The target was a rubredoxin-like domain-containing protein from Lachnospiraceae, and the sequence used may represent a single domain of it. The site comprised strands and loops rich in tyrosines and acidic residues, together with the hydrophobic C-terminus.

Target sequence: MTGNEVLIKTPEEAIETIKSNMPTSGYQMLRESLDMAITALEEIPQYWAIGTVEECREAAENQIPKTPDYEGDGYADGHMVYDTWICPNCGEYYEVDHDDYRYCPNCGQALDHVI

Starting antibody Fv: VH: QVQLTESGPGLVAPSQSLSITCTVSGFSLTRLSVHWVRQPPGKGLEWLVVITRKGSEYYNSALKSRLSISKDNSKSQVFLKMNSLQTDDTAMYYCARSKTMSYWGQGTTLTVSS VL: DIELTQSPATLSVTPGDSVSLSCRASQSVDIFLHWYQQKSHESPRLLIKYAKVLESGIPSRFSGSGSGTDFTLSINSVETEDFGMYFCQQNYNEPPTFGGGTKLEIK

Computed backbone of the complex, before any changes:
Amino acid sequence: MTGNEVLIKTPEEAIETIKSNMPTSGYQMLRESLDMAITALEEIPQYWAIGTVEECREAAENQIPKTPDYEGDGYADGHMVYDTWICPNCGEYYEVDHDDYRYCPNCGQALDHVI
Amino acid sequence: QVQLTESGPGLVAPSQSLSITCTVSGFSLTRLSVHWVRQPPGKGLEWLVVITRKGSEYYNSALKSRLSISKDNSKSQVFLKMNSLQTDDTAMYYCARSKTMSYWGQGTTLTVSS
Amino acid sequence: DIELTQSPATLSVTPGDSVSLSCRASQSVDIFLHWYQQKSHESPRLLIKYAKVLESGIPSRFSGSGSGTDFTLSINSVETEDFGMYFCQQNYNEPPTFGGGTKLEIK
Repeated sequence: MTGNEVLIKTPEEAIETIKSNMPTSGYQMLRESLDMAITALEEIPQYWAIGTVEECREAAENQIPKTPDYEGDGYADGHMVYDTWICPNCGEYYEVDHDDYRYCPNCGQALDHVI
Repeated sequence: QVQLTESGPGLVAPSQSLSITCTVSGFSLTRLSVHWVRQPPGKGLEWLVVITRKGSEYYNSALKSRLSISKDNSKSQVFLKMNSLQTDDTAMYYCARSKTMSYWGQGTTLTVSS
Repeated sequence: DIELTQSPATLSVTPGDSVSLSCRASQSVDIFLHWYQQKSHESPRLLIKYAKVLESGIPSRFSGSGSGTDFTLSINSVETEDFGMYFCQQNYNEPPTFGGGTKLEIK
């Protein structure tokens, strides 16, 4: 790029620039602010390796258990039959007592089975 | 997105028949049941009938002689027929999905009047 | 048929009050009791499934309790949008049945 324009493209380049221009004495509030910025820039690549903000939010939301809907065909001795459970997040269908997943295999939603 | 929509005739004379259709989207009629429920003006909810995913039919015993239900899985439609209408059949008619009735249509009004 | 008896028939409250609505079944329905809200000129909306499980998108001021024959819907700090009809429904026994409803109205 050019000499006086915005040339910083990576956290590592930003850290280097901050460190090269850090006051050696005085300016306590500025130095503390720049230390916070360096710490944030050092951490960012670790978060990027995990996922985007959207990906991380979705994964965290999926860890909160939800109760499935339950369905079945007909009645047995006057009681409704429940043989299917439905993921409350993605709507995928599963068989009660065969597909007892703690997490939906289709979307990753954590499940709190009540039946 | 799950959606149910009722469509029916609105106004019908006594002794005639009601035919109403529930059109569904966002789920398959081969996987989930659909119920019909009615509500007379200013009154509570009365369950009428269910058609199950496999096509079994279970009717409100008080109305069974006048009701029939069917569906077309490929068109995502459920059909309700009620014969021998009287003025006290005047109500809002809803379709609802599954045993928990987690999704309802907006309803269709039937008025039975001479 | 299982009869569901809701009480009171009408409940007059001021916004901010906390209230409890009762639903009693003529015989055990285990946990298979569900609660619906119906505002004027609208379709019913599922609030609580399986006695106490809050449906997705329903405010946390709503809660359900009970099993067997005695069930309660609670609203902590009623808001103006909460006024309307409330119904319970059982789907344990054929046929599914509804309670007669409780009207929640502004005092």

All structures and effects on binding were computed, and none was measured. Binder residues carry the prefix H: (heavy chain) or L: (light chain), and target residues carry none. Numbering is sequential along each chain and follows no antibody scheme.

At the start, the heavy chain engaged Glu71, Asp73 and Tyr93, while the light chain covered Thr67 to Tyr70, His79 and the C-terminus. Both reached Tyr75, Met80 and Tyr82. Each trial was made on, and compared with, the best design so far, called the working design.

## Trial 1: L:Tyr92

Changing L:tyrosine 92 to lysine left the ranking about the same, and the edit was not kept. This CDR-L3 residue lost its packing against His79 but retained a backbone hydrogen bond with Met80, suggesting that the ring was dispensable.

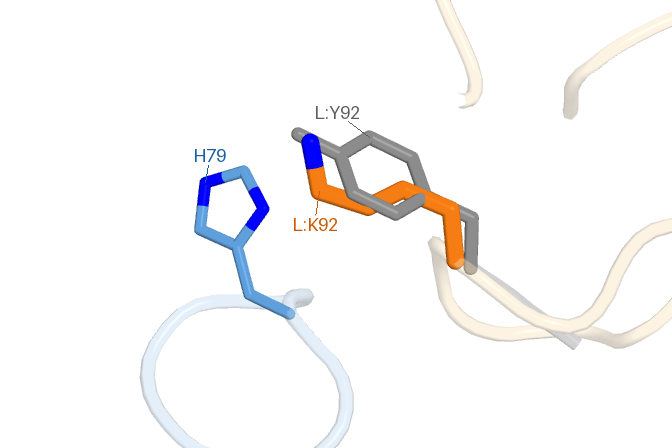
L:tyrosine 92 to lysine beside His79, with the old side chain gray, the new one orange and the target blue. Each close-up shows one of several predicted models, with close polar atoms joined by dashes; the text counts only contacts that most of the models share.

## Trial 2: L:Glu94

The edit of L:glutamate 94 to serine was disfavored by the calculation. In CDR-L3, glutamate had rested against Tyr75 and shared a backbone hydrogen bond with Gly78. Serine may be too short for that packing, but the variant could not be placed reliably on the target.

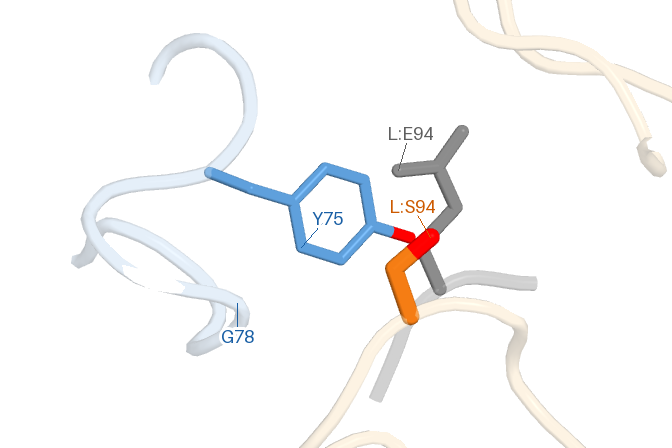
L:glutamate 94 to serine, with Tyr75 and Gly78.

## Trial 3: H:Ser33 and L:Val53

Together, H:serine 33 to glycine and L:valine 53 to methionine ranked worse. The CDR-H1 serine had hydrogen-bonded to Glu71, and the CDR-L2 valine had touched Thr67. Glycine removed a hydroxyl and methionine added length, but no dependable complex emerged, and neither edit could be singled out.

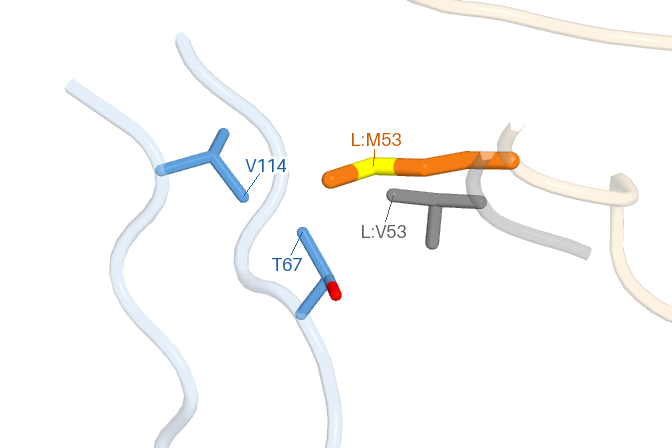
L:valine 53 to methionine, with Thr67 and Val114.

## Trial 4: H:Arg31 and H:Tyr58

Pairing H:arginine 31 to valine with H:tyrosine 58 to serine made little difference, and neither was retained. Valine preserved the CDR-H1 contact with Tyr93. In CDR-H2, serine only grazed Tyr75, where tyrosine had lain against both Gly74 and Tyr75. Neither large side chain appeared essential in this setting.

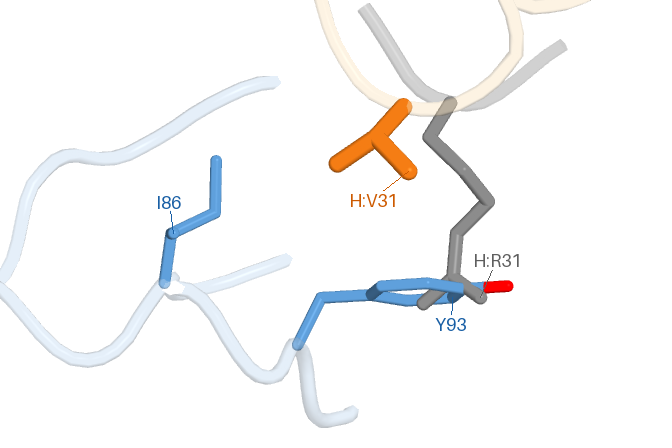
H:arginine 31 to valine, with Ile86 and Tyr93.

## Trial 5: H:Tyr58

The edit of H:tyrosine 58 to aspartate ranked better and entered the working design. Ring packing against Gly74 and Tyr75 gave way to a hydrogen bond to Tyr75, and L:Glu94 gained one too. Carboxylates are good partners for a tyrosine hydroxyl, which may have outweighed the loss of the H:Thr52 bond to Asp73 and some H:Lys99 packing.

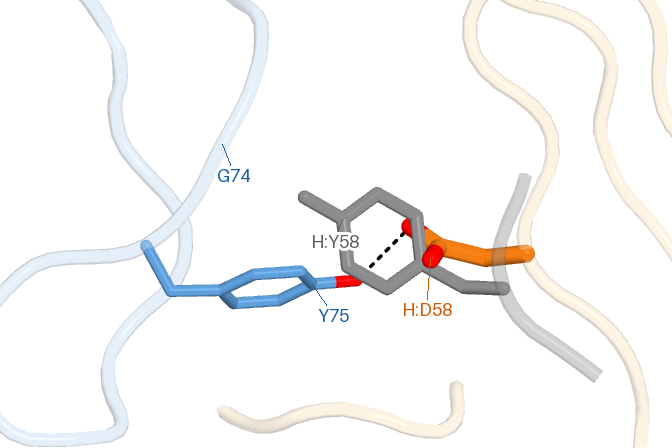
H:tyrosine 58 to aspartate, with Gly74 and Tyr75.

## Trial 6: L:Tyr50

Changing L:tyrosine 50 to leucine made binding less likely, by the model. The CDR-L2 tyrosine had spanned Thr67, Tyr70 and Val114 and hydrogen-bonded to the Tyr70 backbone. Leucine reached only Tyr70, and L:Ile31 also lost Val114, so thinner coverage of this patch was a plausible cause. The H:Asp58 bond to Tyr75 disappeared as well.

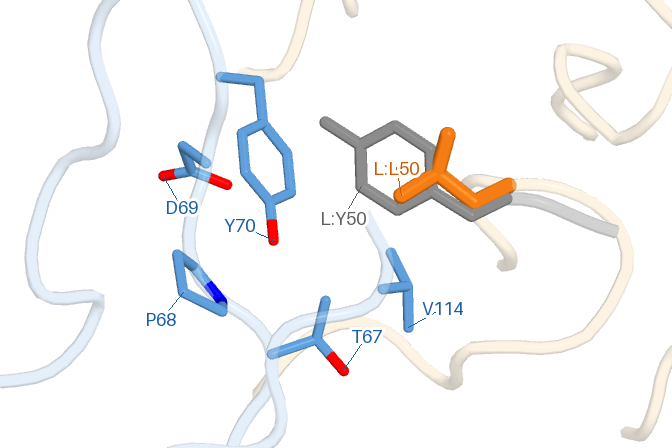
L:tyrosine 50 to leucine, with Thr67, Tyr70 and Val114.

## Trial 7: L:Tyr50 and L:Val53

The combination of L:tyrosine 50 to methionine and L:valine 53 to isoleucine ranked far worse. Both original residues had contacted Thr67. A flexible chain in place of the ring, beside a bulkier neighbor, may have spoiled the fit of CDR-L2, although the predicted complex was too uncertain to show this.

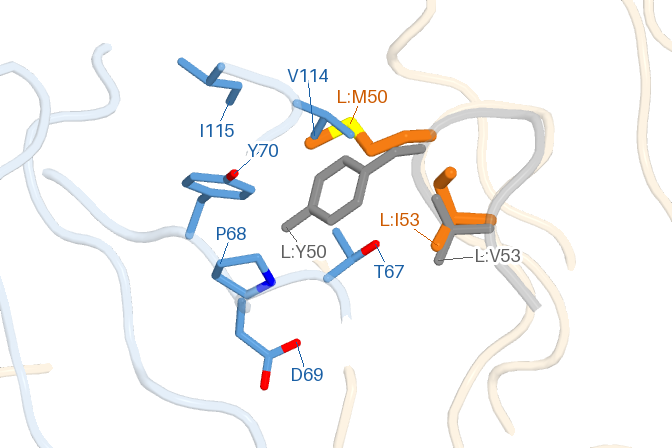
L:tyrosine 50 to methionine and L:valine 53 to isoleucine, with Thr67, Tyr70 and Val114.

## Trial 8: H:Lys99 and L:Pro96

The edits H:lysine 99 to phenylalanine and L:proline 96 to glutamate were favored by the calculation, and both were carried forward. In CDR-H3, lysine had touched Tyr82 and bonded to the backbones of Gly72 and Val81. Phenylalanine instead packed among Glu71, Tyr75, Met80 and Tyr82, with its backbone bonded to Glu71. In CDR-L3, glutamate exchanged proline's Met80 contact for packing and a hydrogen bond with Tyr75, while H:Asp58 and L:Glu94 lost their bonds to that side chain. An aromatic ring plausibly suited the tyrosine and methionine surroundings, but the gain could be assigned only to the pair.

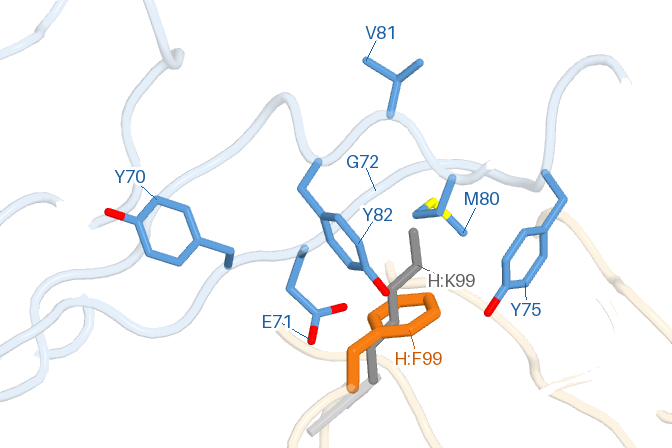
H:lysine 99 to phenylalanine, with Glu71, Tyr75, Met80 and Tyr82.

## Trial 9: H:Thr52 and H:Phe99

With H:threonine 52 to glutamate and H:phenylalanine 99 to leucine, the design ranked worse. The CDR-H2 threonine had hydrogen-bonded to Asp73. Glutamate bonded to the Asp73 and Gly74 backbones but brought its negative charge close to that of Asp73. Leucine lost the Tyr75 contact and the backbone bond to Glu71. Repulsion, loss of the ring, or both could have been responsible.

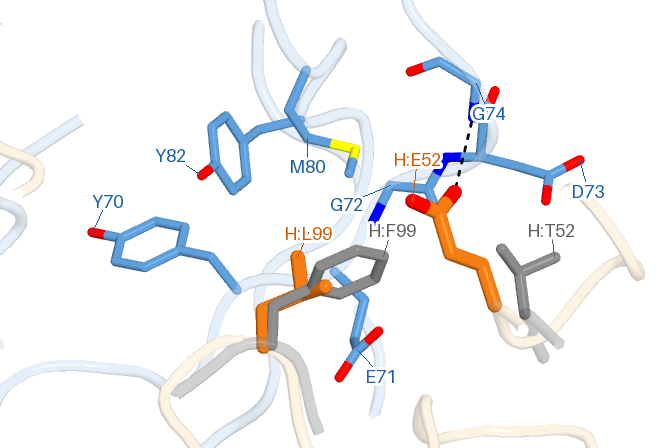
H:threonine 52 to glutamate and H:phenylalanine 99 to leucine, with Glu71, Asp73, Met80 and Tyr82.

## Trial 10: L:Tyr50

The edit of L:tyrosine 50 to phenylalanine was roughly neutral and was not adopted. The ring lost Thr67 and the bond to the Tyr70 backbone, but still packed against Tyr70 and Val114 and added Tyr82 and Ile115. The hydroxyl seemed unnecessary, or was offset by the extra packing.

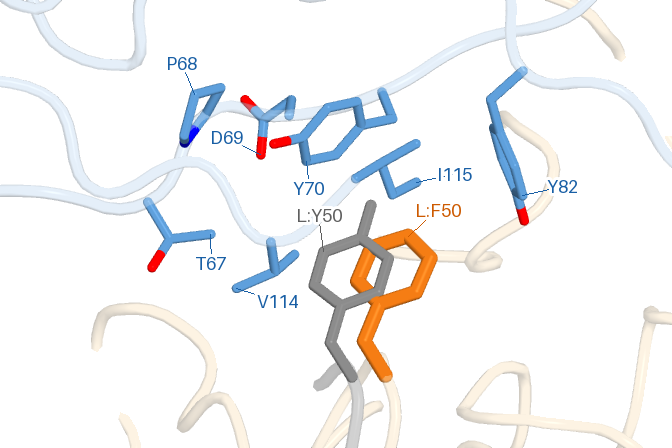
L:tyrosine 50 to phenylalanine, with Tyr70, Tyr82, Val114 and Ile115.

## Trial 11: L:Asn91

Changing L:asparagine 91 to aspartate was disfavored. This CDR-L3 side chain still hydrogen-bonded to Tyr82, but the residue's backbone bond moved from Tyr82 to Tyr75, and H:Ser56 and H:Asp58 lost contacts along Asp73 to Tyr75. Another negative charge may have been poorly suited to this acidic site.

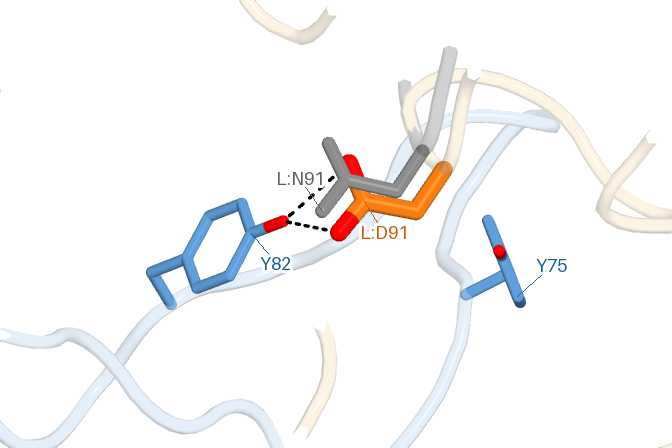
L:asparagine 91 to aspartate, with Tyr75 and Tyr82.

## Trial 12: H:Arg31

The variant with H:arginine 31 to methionine ranked about level with the working design and was set aside. Methionine gave up a salt bridge with Glu92 and a bond to the Gly91 backbone, but stayed against Tyr93 and bonded to it through its own backbone. As with valine earlier, contact with Tyr93 appeared sufficient.

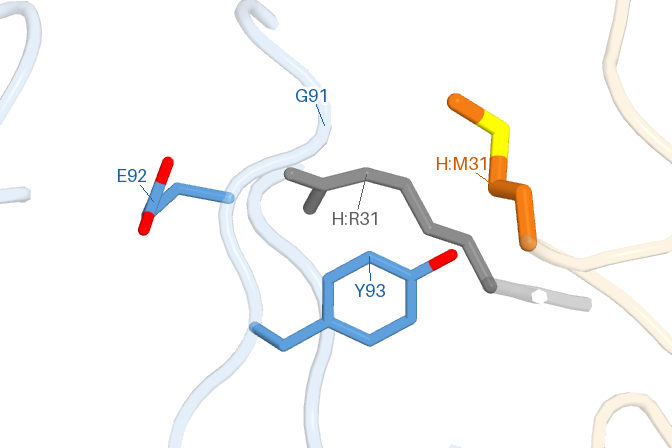
H:arginine 31 to methionine, with Gly91, Glu92 and Tyr93.

## Trial 13: L:Tyr50 and L:Tyr92

Combining L:tyrosine 50 to isoleucine with L:tyrosine 92 to serine left the ranking essentially unchanged, and the working design stood. Serine lost His79 but preserved the backbone bond with Met80. Isoleucine held both Tyr70 and Val114, whereas leucine had held only Tyr70. That might explain their different outcomes, although other residues also differed between those trials.

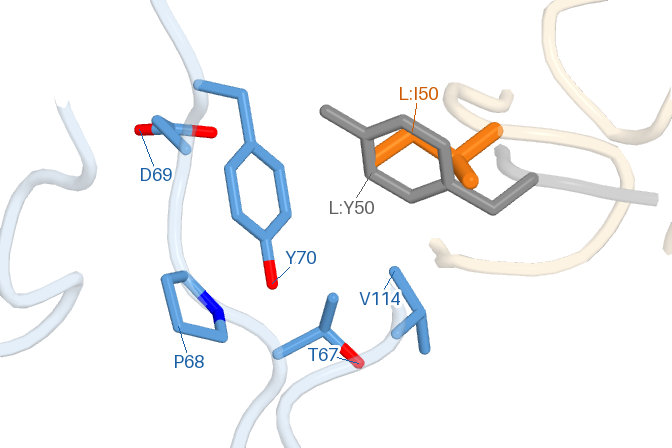
L:tyrosine 50 to isoleucine, with Thr67, Tyr70 and Val114.

## Trial 14: H:Asp58

Reverting H:aspartate 58 to tyrosine ranked far better and gave the new working design. Aspartate had contacted Gly74 and Tyr75, bonding to the latter's backbone. Tyrosine covered both, extended to Asp73 and Met80, and hydrogen-bonded to the Asp73 backbone. H:Lys54 also gained a backbone bond to Asp73. Because this reversed the preference seen in trial 5, the intervening edits at H:99 and L:96 had probably allowed the ring a better fit.

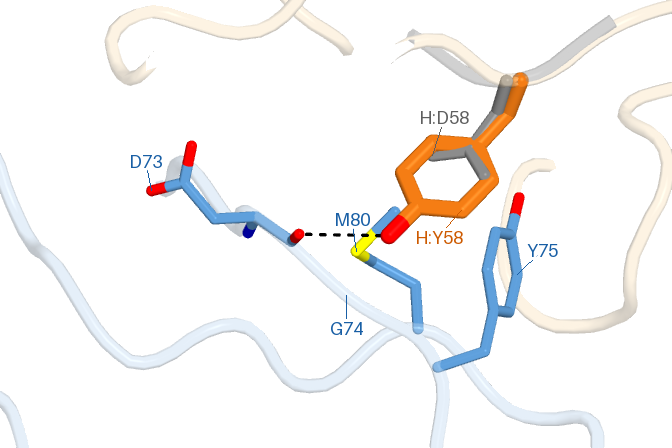
H:aspartate 58 to tyrosine, with Asp73, Gly74, Tyr75 and Met80.

## Trial 15: H:Phe99

On its own, H:phenylalanine 99 to leucine made the design far less likely to bind, by the model. Leucine kept the same contacts with Glu71, Met80 and Tyr82, so these did not explain the drop. Farther away, H:Arg31 lost Gly91 and Glu92, H:Arg53 lost Tyr93, and L:Glu55 approached the like-charged Asp69. The ring may have helped seat the whole antibody.

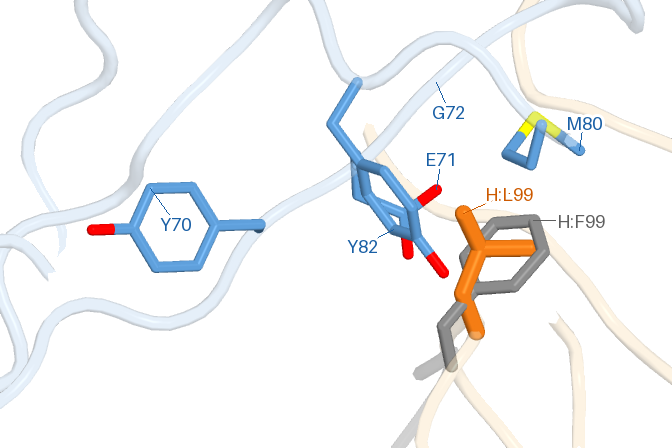
H:phenylalanine 99 to leucine, with Glu71, Met80 and Tyr82.

## Trial 16: H:Tyr58 and L:Lys49

The pair H:tyrosine 58 to threonine and L:lysine 49 to alanine was disfavored by the calculation. Of tyrosine's partners, threonine retained only Tyr75. Alanine removed the framework lysine's packing against Thr67 and its salt bridge with Asp69. Either loss could have accounted for the result.

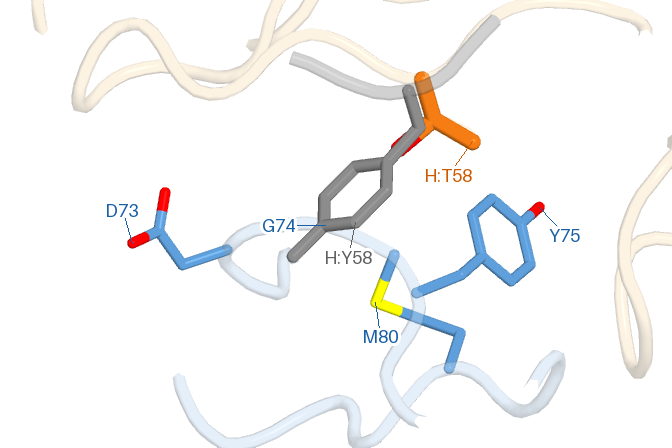
H:tyrosine 58 to threonine, with Asp73, Gly74, Tyr75 and Met80.

## Trial 17: H:Leu32 and H:Tyr58

Introducing H:leucine 32 to valine alongside H:tyrosine 58 to lysine gave a worse ranking. Valine maintained the CDR-H1 contact with Glu71, while lysine touched only Tyr75 and made no salt bridge with Asp73. Loss of the broad ring seemed the likelier cause, although that edit was not tested alone.

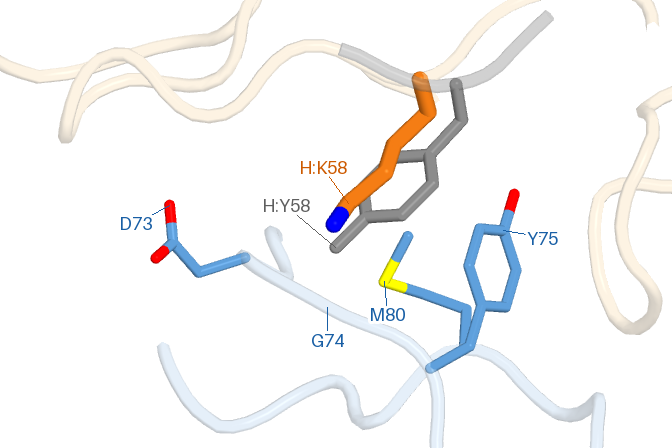
H:tyrosine 58 to lysine, with Asp73, Gly74, Tyr75 and Met80.

## The resulting design

The best design overall came from trial 14: VH: QVQLTESGPGLVAPSQSLSITCTVSGFSLTRLSVHWVRQPPGKGLEWLVVITRKGSEYYNSALKSRLSISKDNSKSQVFLKMNSLQTDDTAMYYCARSFTMSYWGQGTTLTVSS VL: DIELTQSPATLSVTPGDSVSLSCRASQSVDIFLHWYQQKSHESPRLLIKYAKVLESGIPSRFSGSGSGTDFTLSINSVETEDFGMYFCQQNYNEPETFGGGTKLEIK

It differed from the start only by H:lysine 99 to phenylalanine and L:proline 96 to glutamate. It ranked far better than the starting antibody, and its interface was predicted with moderate confidence.

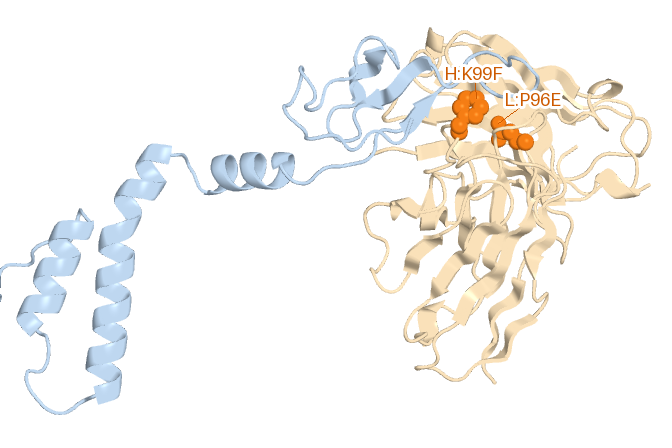
The final complex, with the target pale blue, the binder pale orange and the changed side chains, H:Phe99 and L:Glu96, as orange spheres.

The predictions favored two aromatic side chains against the target's Glu71 to Tyr82 segment: phenylalanine at H:99, beside Met80 and Tyr82, and tyrosine at H:58, across Asp73 to Tyr75. The preference for that tyrosine appeared only with H:Phe99 and L:Glu96 present, and the glutamate's own contribution was never isolated. Around this center, the calculation preferred neutral asparagine to aspartate at L:91, and glutamate to serine at L:94. L:50 seemed to need a hydrophobic side chain reaching both Tyr70 and Val114, whereas H:31 and L:92 tolerated varied replacements.

Paired edits gave weaker support for keeping small hydroxyl residues at H:33 and H:52, facing Glu71 and Asp73, along with lysine at L:49 and valine at L:53. The changes to avoid, by the model, were removing either central ring, uncovering Val114, and adding negative charge at L:91 or, less certainly, at H:52 beside Asp73.